The target is a bacterial metal-dependent phosphohydrolase, or possibly one domain of it.

Target sequence: MTSNAWNRDLFAKAWHFVTLKHSGQTYGGRLPEQQIEYINHLSSVAMEAMWILGNSTETYHADLFVQCALLHDTLEDTATEYAELQDIFGPEVAAGVLALTKNKTLPDKNQQMLDSLQRIRQQPREVWMVKMADRVTNLYHPPFYWDKNKIAAYRAEAQVIYDHLAEADALMAQRLAEKIEAYQAFL

The site centers on the target's acidic loop from L75 to E81 and the helix beginning at Y82. It also takes in the T101 to T105 loop and a region containing Y27, Y38, W146 and Y154. The binder is a 65-residue minibinder that meets this surface with two helices and a C-terminal tail.

Starting binder: DDDDDDDDEFFFKFREFQFQINQLVAKKGSVENLSPDEKAYYKKFKARGKIFQKKAKKRAARYFK

All structures and effects described here come from computational prediction, and none has been measured.

What does Y63P/F64G do in the binder's tail? Predicted affinity stays about level, and the starting design remains the running best. Binder Y63 only grazes target Y145, whereas proline rests against target Y27, Y38 and H41 and hydrogen bonds through its backbone to N138. Glycine gives up F64's packing against target Y27 and N138, and binder K65 loses its salt bridge to target D73, so gains and losses may cancel.

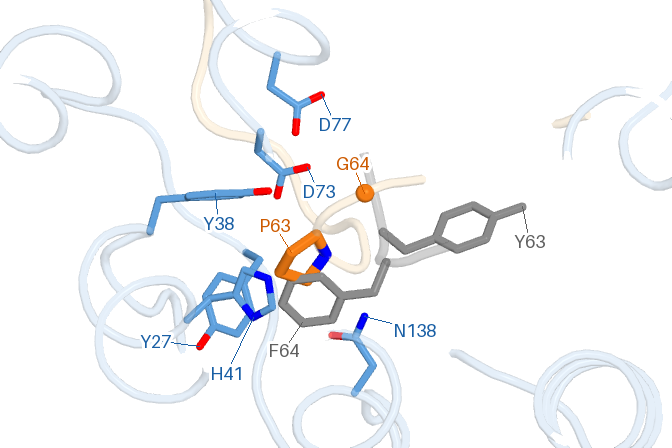
F64G and Y63P near target Y27, Y38, H41 and N138, with the old binder laid onto the new pose, old side chains gray, new ones orange and target residues blue. Each close-up shows one of several predicted models, with close polar atoms joined by dashes; some don't hold up in repeat predictions, and the text doesn't count them.

How does the binder fare with F19T/Y63F? It is a poorer predicted binder. F19, on the first helix, lies against target T101, K102, N103 and R119, a surface that a small threonine probably cannot cover. The variant cannot be placed reliably, however, so its contacts are unknown.

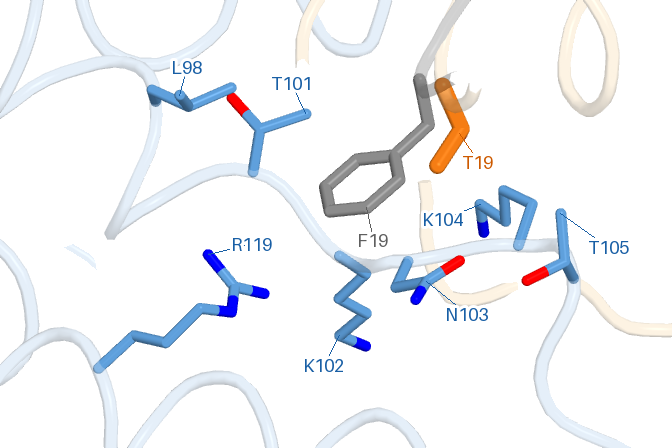
F19T beside target L98, T101 to T105 and R119.

What follows from R15K/Y63L? Predicted affinity rises, and this design becomes the running best. On the first helix, R15's salt bridge to target D77 gives way to lysine hydrogen bonds with the backbone of target L75, E76 and T78. A compact ammonium group plausibly suits this cluster of carbonyls. In the tail, leucine settles against target Y27, Y38, H41 and N138, where tyrosine offered little. Either substitution could account for the gain.

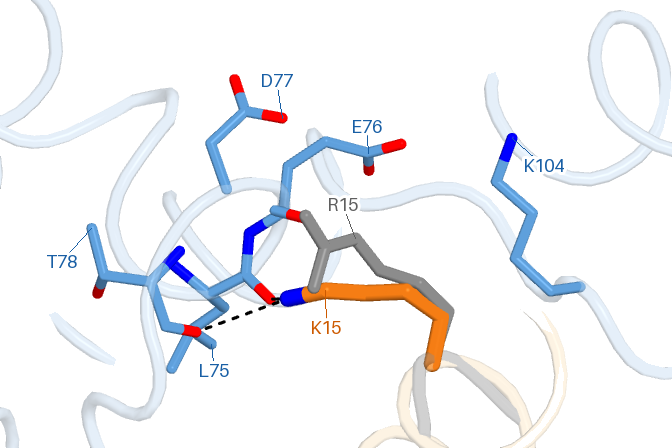
R15K with target L75 to T78 and K104.

Does K15Y/Y42D/F64I/K65Y help or hurt? It is expected to hurt greatly. Y15 lacks the lysine's hydrogen bonds to the target loop, and Y65 trades salt bridges with target D73 and D77 for contact with W146. On the second helix, Y42's hydrogen bond to target E81 is replaced by a nearby like charge. Binder I64 keeps only part of F64's packing, and the pose shifts. Removing positive charge and adding negative charge probably suits this acidic site badly.

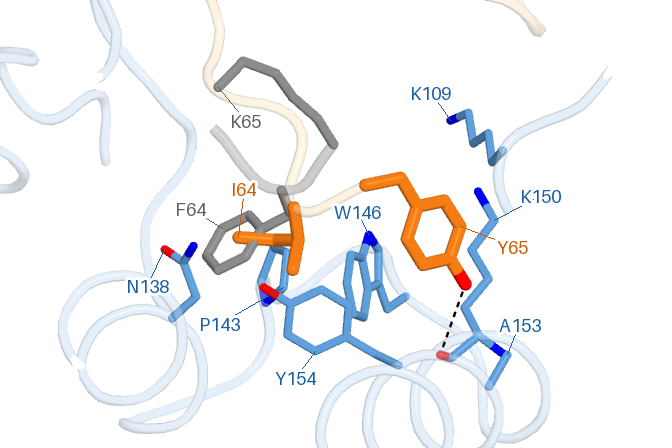
K65Y and F64I near target N138, P143, W146 and Y154.

What happens with Q20T/F52N, one substitution on each helix? Predicted affinity falls. F52's ring covers target D77, T78 and A79, while asparagine finds no lasting contact, and neighboring binder Q53 loses its hydrogen bond to the backbone of target A79. The shorter T20 hardly reaches target T105, against which Q20 rests. Lost packing on either helix may be responsible.

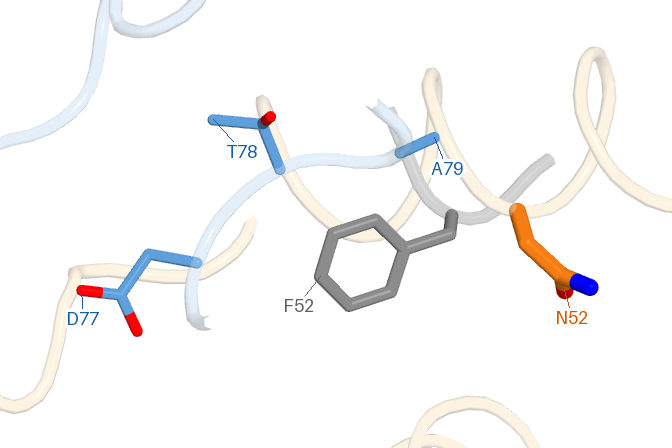
F52N beside target D77, T78 and A79.

How does F19Y/V31T/F52N/A61L compare with the running best? It is a far poorer predicted binder. N52 again leaves the acidic loop uncovered. Y19 retains target K102 and N103 but loses L98, T101 and R119, suggesting that the added hydroxyl fits poorly. Binder L61 gains packing against target Q25, Y38 and D77, while position 31 stays marginal. Elsewhere, binder K15 loses its hydrogen bond to target T78, and binder Q20 its packing with target T105.

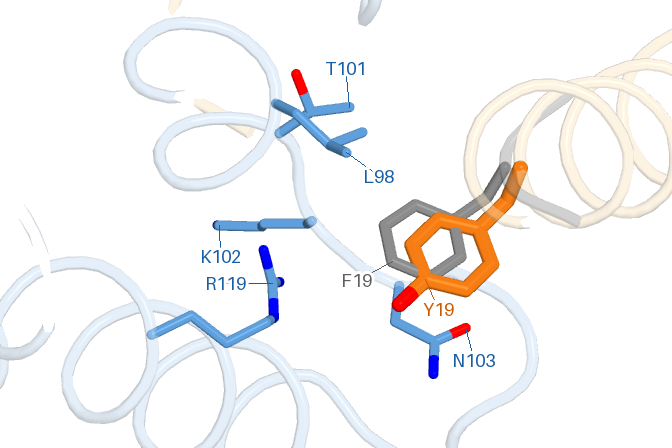
F19Y among target L98, T101, K102, N103 and R119.

What does K46R do on the second helix? It is expected to help, and it joins the running best. The lysine in the preceding best only leans against target E81, whereas arginine keeps that contact and adds a salt bridge. Its longer reach and broad guanidinium group probably meet the carboxylate more easily. As the only substitution in this trial, it earns the credit.

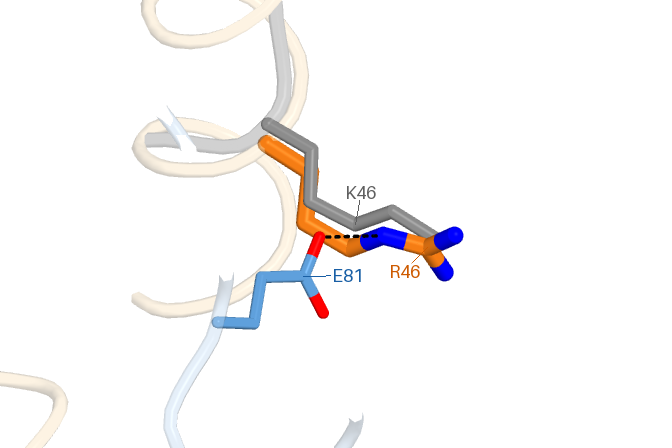
K46R next to target E81.

What comes of Q20Y/A26Y/F45H/F64N? The result is a poorer predicted binder. Y20 loses Q20's contact with target T105, and H45 only brushes target E81, where phenylalanine packed. In the tail, N64 exchanges target N138 and P143 for Y154 while keeping W146. Binder Y26 extends beyond target Y82 to A95 and L98, but binder K15, E16 and F19 each shed some packing with the target's T101 to T105 loop. The scattered losses seem to outweigh the gains.

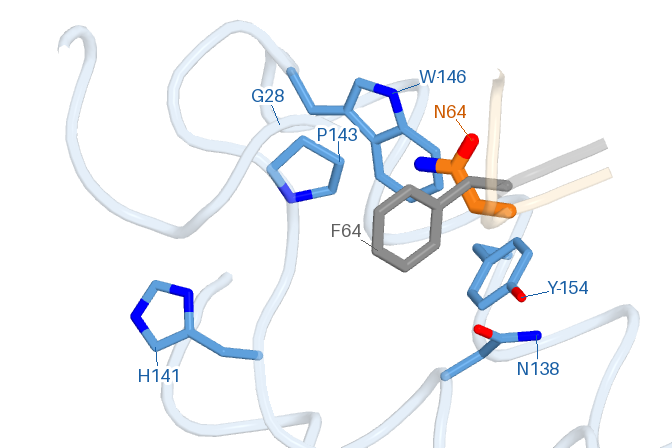
F64N near target N138, P143, W146 and Y154.

Where does R46K/F52L/A61L/L63F leave the design? Predicted affinity falls sharply. Returning to K46 removes the salt bridge to target E81, and L52 fails to hold the contact that F52 makes with target D77 to A79, so hydrophobicity alone may be insufficient there. In the tail, L61 adds packing with target Q25, Y38 and D77, while F63 loses target Y38. The earlier K46R result suggests that its reversal explains part of the drop.

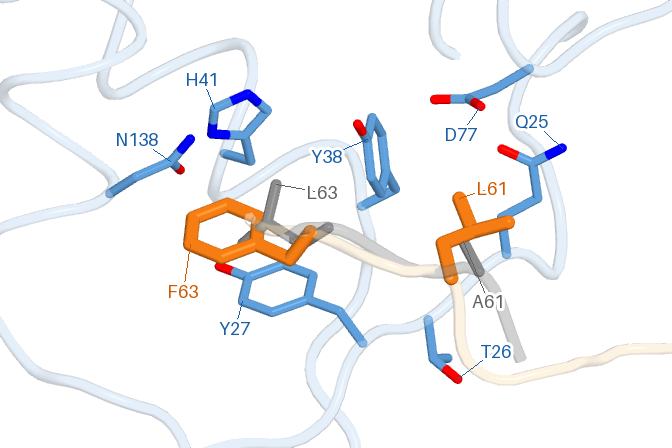
L63F and A61L with target Q25, Y27, Y38, H41, D77 and N138.

What does A26Y do alone on the first helix? Predicted affinity is essentially unchanged, so alanine stays. Alanine touches target Y82, and tyrosine also reaches A95 and L98, but binder F19 loses contact with target T101. The larger ring may gain surface at another residue's expense.

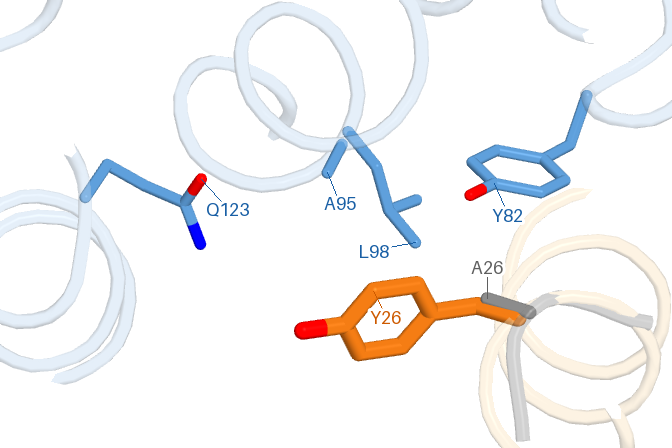
A26Y beside target Y82, A95, L98 and Q123.

How does the binder respond to K57A/A60P/L63P/F64Y? It is about as good a predicted binder as the running best, which is kept. Positions 57 and 60 contribute little contact before or after. P63 gives up leucine's packing around target Y27 and Y38 for a backbone hydrogen bond to Y145, and Y64 keeps only target P143 among F64's partners. Binder R62 takes over the salt bridge to target D77 from binder K65, so the tail appears to compensate by rearranging.

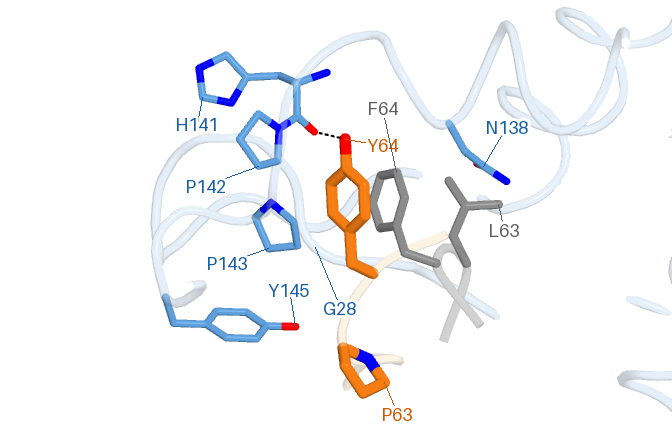
F64Y and L63P near target N138, P143 and Y145, with the old binder laid onto the new pose.

What is the effect of V31T, in the loop between the helices? It is expected neither to help nor to hurt, and it is not kept. Valine and the similarly sized threonine both just skim target A83, which probably leaves the new hydroxyl little to do.

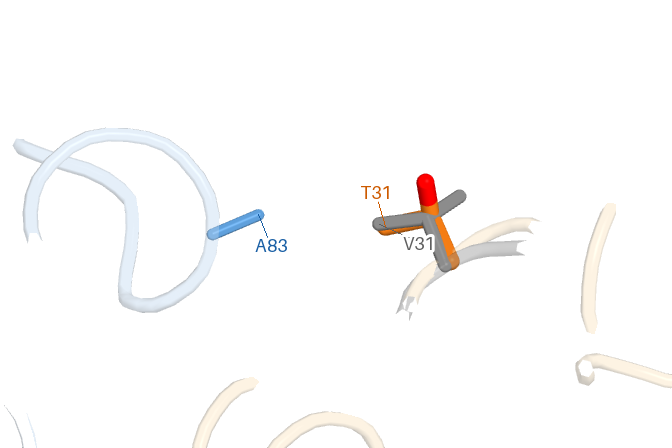
V31T near target A83.

What about A60P/L63P on their own? Predicted affinity holds roughly steady, and the running best stands. Position 60 stays at the fringe of target T26 and Q35, while P63 loses leucine's packing with target Y27, Y38, H41 and N138. Binder R62 again replaces K65 opposite target D77 and forms a backbone hydrogen bond with target T26. Leucine's contacts thus look replaceable.

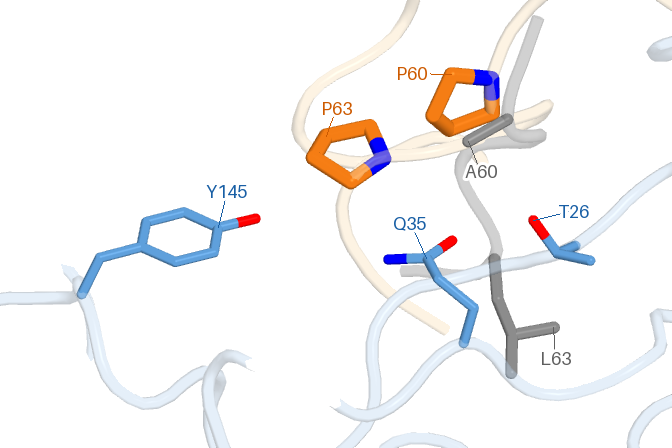
L63P and A60P with target T26, Q35 and Y145, the old binder laid onto the new pose.

How does E16A/A60P/A61V/F64Y turn out? It is a better predicted binder and becomes the running best. V61 keeps alanine's backbone hydrogen bond with target T26 and adds packing against Q25, Y38 and D77. Y64 stays on target W146 while moving from N138 and P143 to Y154. A16 retains contact with target K104 and T105 and removes a negative charge, and P60 remains peripheral. Valine's added surface may contribute, but no trial isolates it, and leucine makes the same contacts in two far poorer predicted binders.

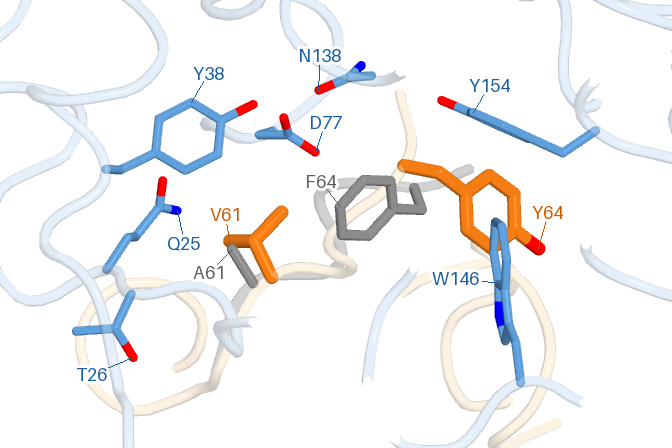
F64Y and A61V with target Q25, T26, Y38, D77, W146 and Y154.

What does E32A do in the connecting loop? Predicted affinity hardly moves, and glutamate is retained. Neither side chain makes a persistent contact with the target, which probably explains the indifference.

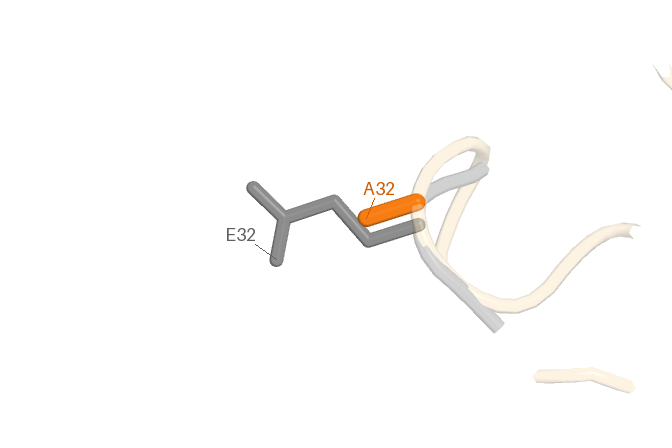
E32A, with no target residue close enough to be drawn.

The best design overall carries R15K/E16A/K46R/A60P/A61V/Y63L/F64Y. It is a far better predicted binder than the start, with a confidently modelled interface.

Final binder: DDDDDDDDEFFFKFKAFQFQINQLVAKKGSVENLSPDEKAYYKKFRARGKIFQKKAKKRPVRLYK

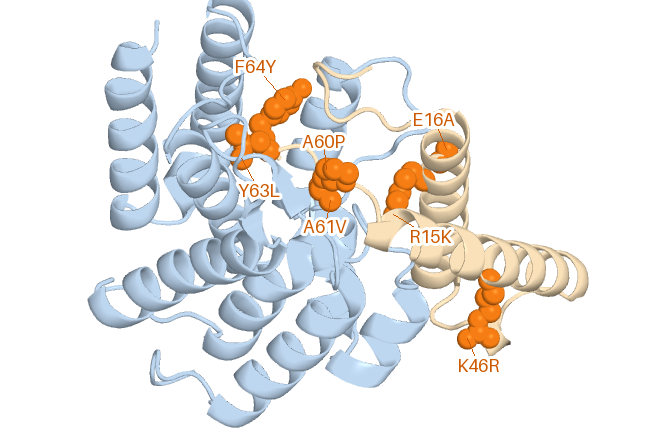
The final complex, with the target pale blue, the binder pale orange and side chains that differ from the start as orange spheres.

The predictions favor a binder that surrounds the target's acidic loop with positive charges and hydrogen bond donors. Binder K15, Q18, N22 and Q53 engage the target backbone in and beside that loop, while binder R46 and Y42 meet target E81. Arginine at 46 has the clearest individual support. Phenylalanine appears preferred at binder position 19, against target L98, T101 to N103 and R119, and at 52, against target D77 to A79. Every trial replacing either lowers predicted affinity, though always alongside other substitutions.

In the tail, the favored design places V61 against target Y38, L63 against target Y27, Y64 against target W146 and Y154, and K65 opposite target D77, although other tail arrangements are tolerated. The predictions argue against putting an acid beside target E81, stripping the lysines that face the acidic loop, or disturbing binder F19 and F52. They show little gain from extra bulk at binder position 26 or from the substitutions tried in the connecting loop.